Mutational analysis of a minibinder against a ferritin-like protein

Target, a ferritin-like domain-containing protein from Nocardioidaceae: MTPLQALQRTLAGEHAAVYVYGVLGGRVSLSREPELAGLLSTAYVVHRGRRDQLTAMVRAKGGDPVAAEVSYELPNAATTQAQLRSAALVTERRCSATYADMAGSTSRADRRWAVDALTDTAVRELGFGGRPDAYPGVAEL

Starting minibinder, 91 residues: NEEIAYILKQLLKALQKVLERLKNEDDEDVSSIIAVGLKLMRVAALFAPDKEKIEGFIEKFEEARGNKEKLIEILEEFIEVLKEEIEELEQ

The site was a largely helical surface with a mostly nonpolar middle, formed by target V115, L118, T119, A122, V123 and L126. Target R111, R112 and D116 lay toward one end, and S96 and E125 along one side. The starting binder covered this surface with two helices, presenting E3, Y6, I7, Q10, A14 and K17 from helix 1 and I33, V36, K39, L40, V43 and F47 from helix 2.

All structures and effects on binding were computed rather than measured. Each design was made from, and compared with, the best design up to that point, called the template.

Design 1. E2Q removed a negative charge at the start of helix 1, where binder E2 only grazed target R112. Predicted binding was essentially unchanged, and the starting sequence remained the template. Q2 made no consistent contact with the target, which suggested that this position was too peripheral for the lost charge to matter.

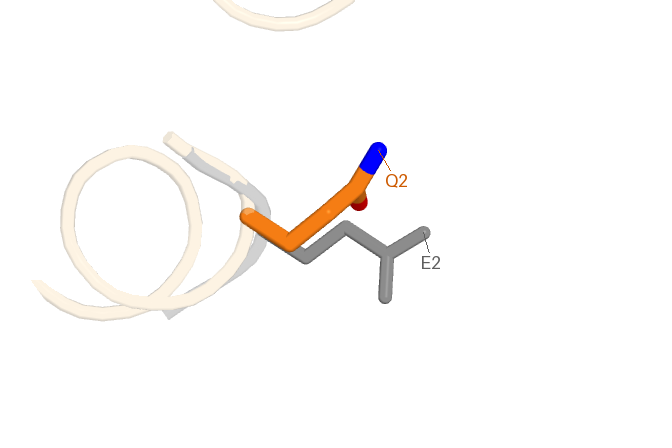
The E2Q mutation, with the old side chain in gray and the new one in orange; target residues, blue in close-ups, are too distant to appear here. Throughout, dashed lines are the polar contacts of just the one model drawn; the text counts only contacts that most of the models share.

Design 2. R21Q/S32T altered one residue in each helix. Binder R21 had marginal contact with target L126, G129 and G130, as did binder S32 with target R93 and G129. The design was predicted to bind about as well as the template, and neither mutation was kept. Q21 rested against target L126, while T32 met target L89 and formed a hydrogen bond to target R93. These added contacts brought no evident net benefit.

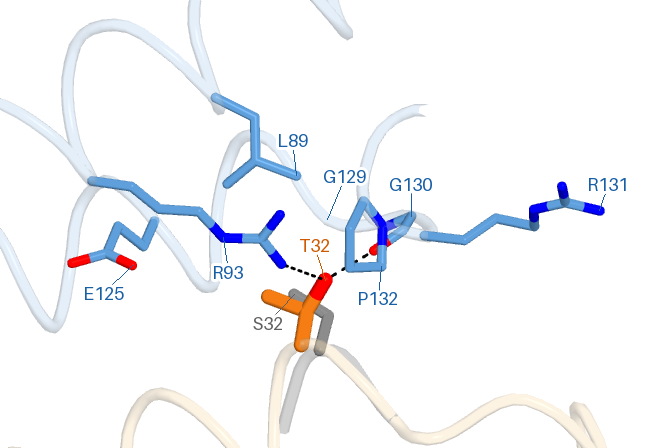
S32T among target L89, R93, E125 and the stretch from G129 to P132.

Design 3. Q10K placed a positive charge in helix 1, where binder Q10 lay against target V115. This design was predicted to bind better and became the template. K10 preserved the contact with V115 and also reached target D116, forming a salt bridge; elsewhere, binder S32 settled against target G129. Lysine probably suited the position because its hydrocarbon stem could cover the valine while its amino group paired with the neighboring carboxylate.

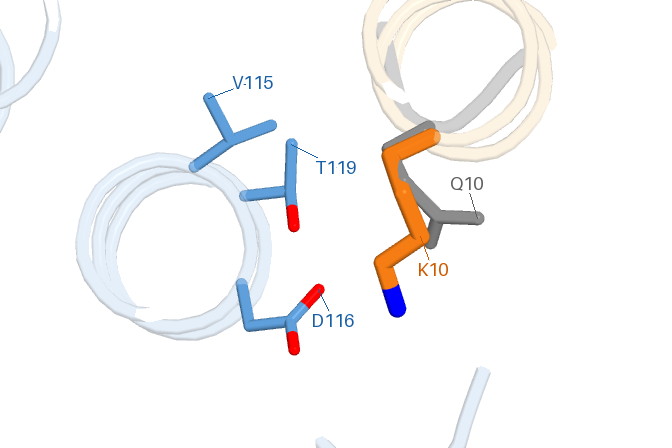
Q10K beside target V115, D116 and T119.

Design 4. K10Y substituted an aromatic ring for the lysine that contacted target V115 and paired with target D116. The result was predicted to bind far worse, so K10 stayed. Y10 still lay against D116, but both the salt bridge and the V115 contact were gone. A bulky, neutral ring apparently could replace neither the charge nor the flexible stem of lysine. A distant salt bridge in the template, between binder D27 and target R131, also disappeared.

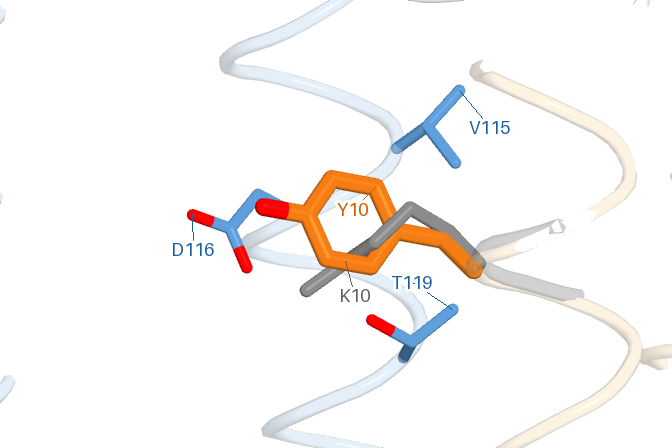
K10Y with target V115, D116 and T119.

Design 5. K17A shortened a helix 1 side chain that, in this template, rested on target L141. The design was predicted to bind worse and was set aside. A17 only brushed target V123 and L126, and binder D27 again lost its pairing with target R131. Alanine was probably too short to span the gap to the target, although removal of the positive charge may also have contributed.

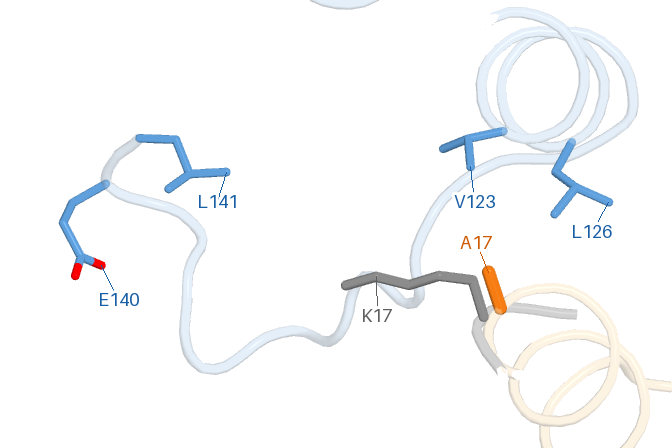
K17A near target V123, L126, E140 and L141.

Design 6. R21K exchanged one basic residue for another. In the current template, binder R21 lay against target L126 and donated a hydrogen bond to its backbone. There was no appreciable change in predicted binding, and R21 was retained. K21 lacked the hydrogen bond and scarcely reached L126, suggesting that these interactions at the rim of the site contributed little.

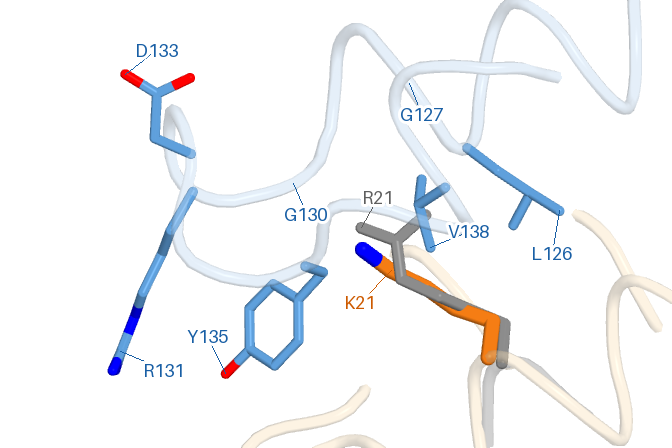
R21K with nearby target residues, including L126, G127, G130 and R131.

Design 7. E3F/L11F introduced two phenylalanines into helix 1. Binder E3 had formed a salt bridge with target R111 and a hydrogen bond to the backbone of target R108, whereas binder L11 only skimmed target L118 and T119. The double mutant was predicted to bind far worse and was discarded. F3 lay against both arginines without either polar interaction, and F11 contacted target V115, L118 and T119. Binder F47 shifted from target A103 to V115, and binder D27 and S32 lost their contacts with target R131 and G129, respectively. Loss of the glutamate's interactions or crowding by F11 could each have been responsible.

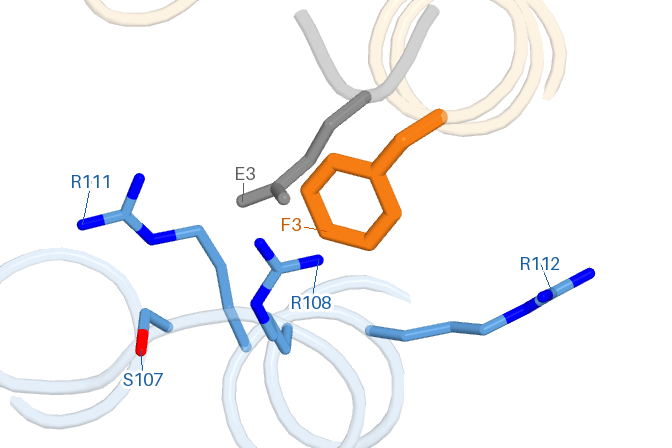
E3F alongside target S107, R108, R111 and R112.

Design 8. Y6E/I7V changed adjacent residues in helix 1. Binder Y6 had rested on target R112 and hydrogen-bonded to target D116, and binder I7 had contacted target R111 and V115. Predicted binding was far worse, leaving the template unchanged. E6 hardly reached R112 and made no hydrogen bond to D116, while V7 retained only the V115 contact. The salt bridges from binder E3 to target R111 and from binder D27 to target R131 were also lost. Replacing the ring with a carboxylate near the acidic D116 was a plausible cause, but this design alone could not separate the two mutations.

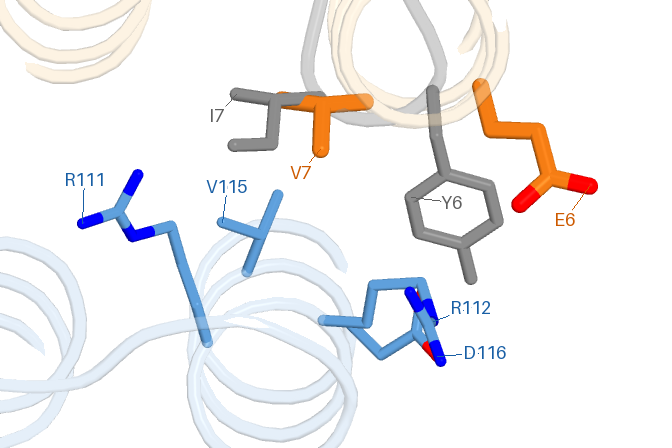
Y6E/I7V opposite target R111, R112, V115 and D116.

Design 9. K10L put a nonpolar side chain in place of the lysine that covered target V115 and formed the salt bridge to target D116. The design was predicted to bind worse and was not carried forward. L10 touched both residues but could not pair with the aspartate. Binder Y6 also lost its hydrogen bond to D116, and binder D27 its bridge to target R131. Since glutamine, tyrosine and leucine all fell short of lysine, the positive charge appeared to supply something that packing alone did not.

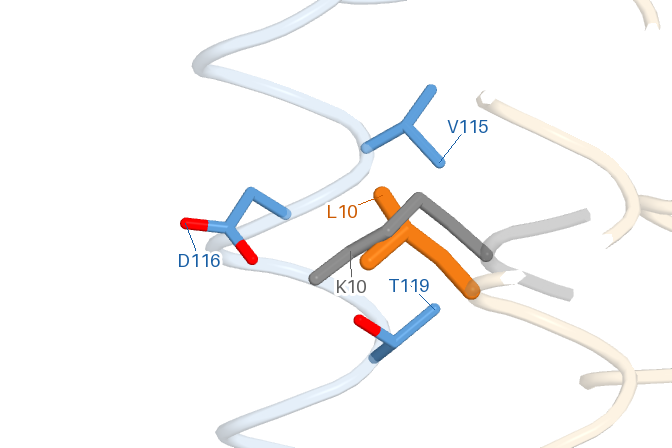
K10L facing target V115, D116 and T119.

Design 10. E3Q/A14G neutralized the binder glutamate that engaged target R111 and the R108 backbone, and removed the methyl group that sat on target T119. Together the mutations were predicted to make binding far worse, and both were dropped. Q3 touched R108 but made neither the hydrogen bond nor the salt bridge, and G14 had little contact with T119. Binder K10 no longer packed against target D116, and the bridge from binder D27 to target R131 was absent. The lost charge, the lost methyl group and the tendency of glycine to destabilize helices were all possible causes.

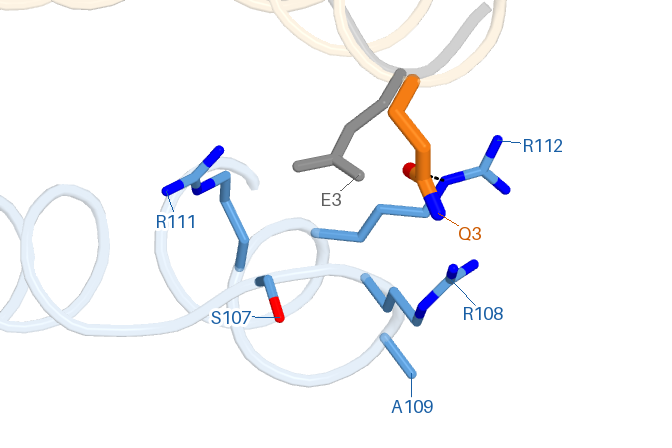
E3Q next to target S107, R108, A109, R111 and R112.

Design 11. I7V, this time alone, trimmed one carbon from the binder side chain lying against target R111 and V115. The design was predicted to bind better and became the new template. V7 kept both contacts, and binder E3 now packed against R111 as well as pairing with it. The smaller residue may have let this end of the helix seat more closely. The result pointed to Y6E as the damaging mutation in design 8, at least in combination with V7. The bridge from binder D27 to target R131 was lost here too, so its absence was a poor explanation for the earlier declines.

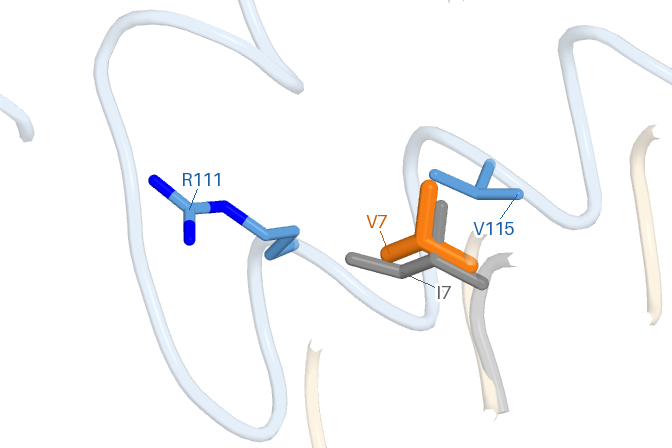
I7V with target R111 and V115.

Design 12. D29Q/K39R modified helix 2. Binder D29 had no persistent target contact, while binder K39 lay against target S96, hydrogen-bonded to it and formed a salt bridge with target E125. The pair was predicted to bind better, and both mutations joined K10 and V7 in the template. Q29 reached target G130 and R131. R39 kept the interactions with S96 and gave up the salt bridge, but spread over target A97 and L118. Binder Y6, L40 and V43 also gained packing against target D116, L118 and A100, respectively. Broader surface contact probably outweighed the lost ion pair, although neither mutation could be credited individually.

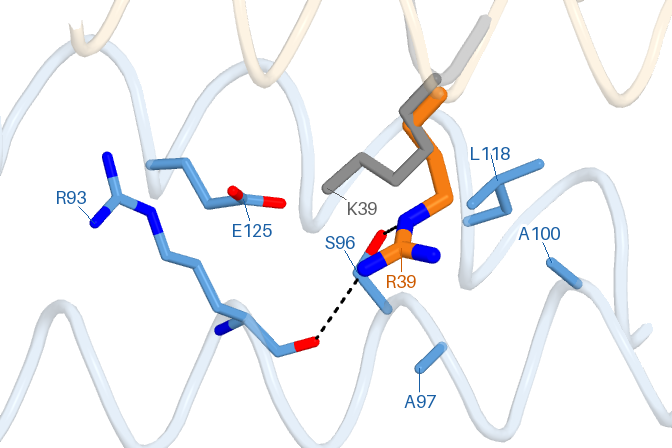
K39R surrounded by target R93, S96, A97, A100, L118 and E125.

Design 13. D26E lengthened an acidic residue in the binder loop between the two helices, where D26 had no lasting contact with the target. Predicted binding stayed about the same, and the template was kept. E26 likewise remained clear of the target, as expected for a conservative mutation outside the interface.

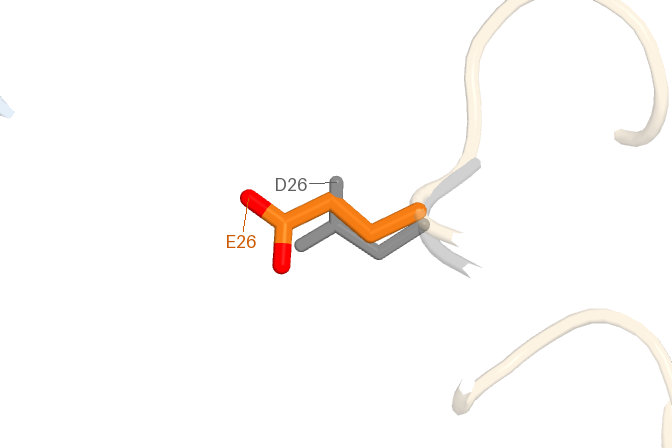
D26E in the binder loop, with no target residue near enough to be shown.

Design 14. V18A reduced a helix 1 residue that made only glancing contact with target L126. This design was predicted to bind worse, and V18 was retained. A18 had similarly slight contact with L126, while binder R39 left target A97 and paired with target E125. The direct contacts did not explain the decline. Valine may have supported the packing between the binder's own helices.

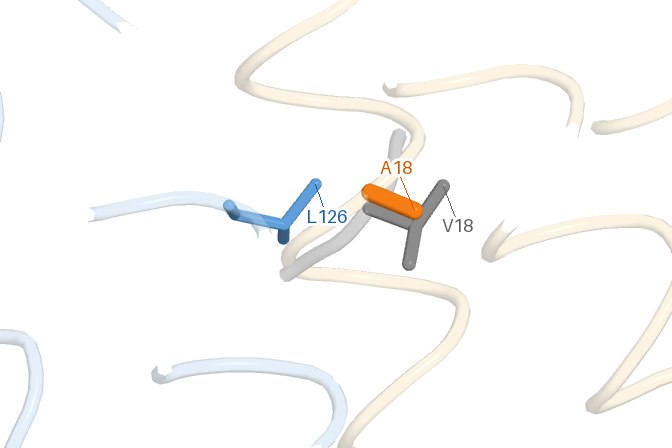
V18A near target L126.

Design 15. R21Y/N24A changed the end of helix 1, where binder R21 contacted target L126 and hydrogen-bonded to its backbone, and binder N24 had no stable target partner. The design was predicted to bind much like the template and was not adopted. Y21 lost the hydrogen bond but lay across target L126, G127 and P132, and A24 just reached P132. Together with designs 2 and 6, this suggested that position 21 tolerated quite different side chains.

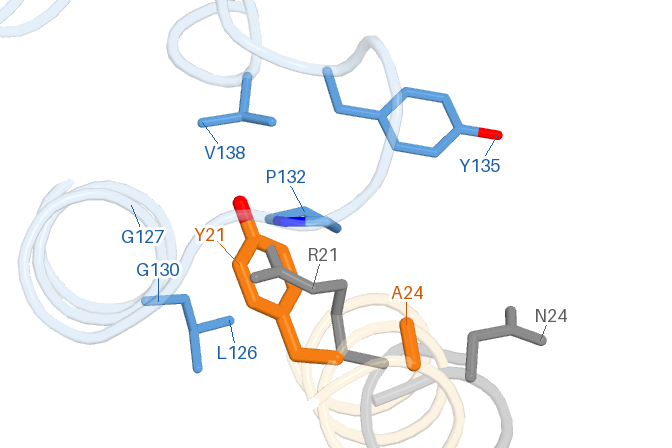
R21Y/N24A beside target L126, G127, G130, P132, Y135 and V138.

Design 16. E2R/K17E reversed two charges in helix 1. Binder E2 had grazed target R112, and binder K17 had rested on target V123 in this template. The predicted binding was worse, so neither mutation was kept. R2 made no regular target contact, and E17 still touched V123. Binder Y6 lost its packing against target D116, as did binder R39 against target A97 and L118. Given the result for K17A, a preference for lysine at position 17 seemed plausible, but repulsion between binder R2 and the nearby target arginines could not be excluded.

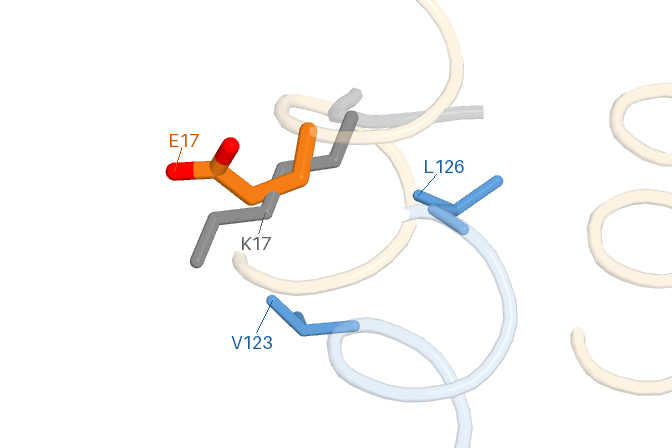
K17E opposite target V123 and L126.

Design 17. E2D/A14L shortened the peripheral binder glutamate near target R112 and enlarged the binder alanine seated on target T119. The design was predicted to bind far worse, and the template stood. D2 had no consistent target contact, while L14 remained on T119. Binder E3 lost its packing against target R111, and binder Y6 and K10 lost theirs against target D116, although binder R39 gained a salt bridge to target E125. This pattern suggested that leucine wedged helix 1 away from the target, though A14L was not examined alone.

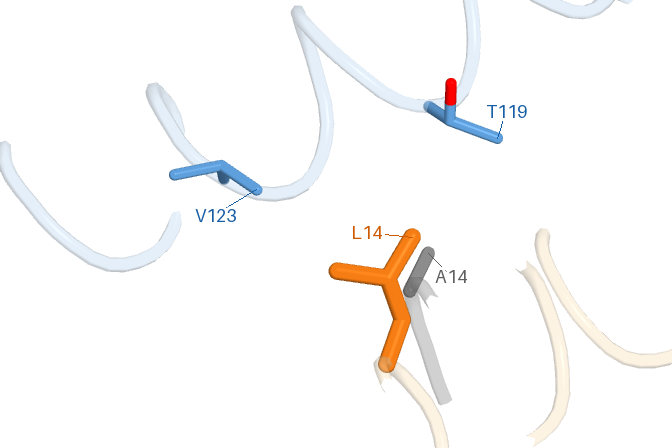
A14L beside target T119 and V123.

The best design overall was design 12, which carried I7V/Q10K/D29Q/K39R. It was predicted to bind far better than the starting minibinder, and its interface was modelled with confidence.

Final sequence: NEEIAYVLKKLLKALQKVLERLKNEDDEQVSSIIAVGLRLMRVAALFAPDKEKIEGFIEKFEEARGNKEKLIEILEEFIEVLKEEIEELEQ

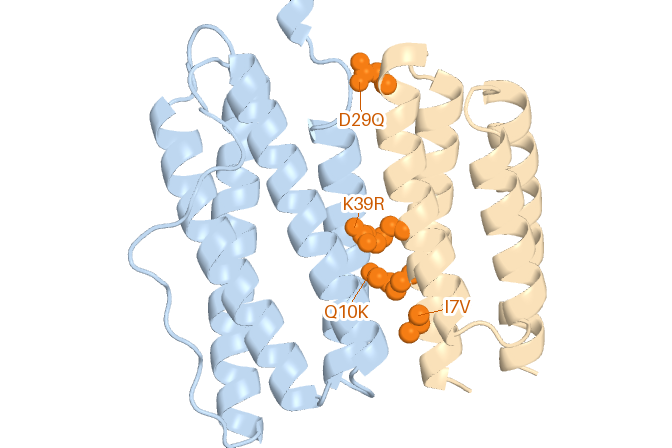
The final complex, with the target in pale blue, the binder in pale orange and the side chains of I7V/Q10K/D29Q/K39R as orange spheres.

The predictions favored a helix 1 that complemented the charged end of the site: glutamate at binder position 3 for target R111 and the R108 backbone, tyrosine at 6 for target R112 and D116, and lysine at 10 for target V115 and D116. They also favored compact residues where this helix lay against the target, namely valine at 7 against target R111 and V115 and alanine at 14 against target T119. Lysine at 17 and valine at 18 were each preferred to alanine. The evidence for positions 3, 6 and 14 came from paired mutations and was less direct.

On helix 2, the predictions favored glutamine at 29, against target G130 and R131, together with arginine at 39, against target S96, A97 and L118. Binder I33, V36, L40, V43 and F47 supplied nonpolar cover for target A100, A103, L118, A122 and L126, although they were never varied. Mutations at binder positions 2, 21, 24, 26 and 32 offered no predicted gain. The features to avoid, according to the predictions, were an uncharged residue at 10, truncation to alanine at 17 or 18 and, more tentatively, loss of the acid at 3, an acid at 6 or 17, an aromatic ring at 11, and either glycine or a bulky residue at 14.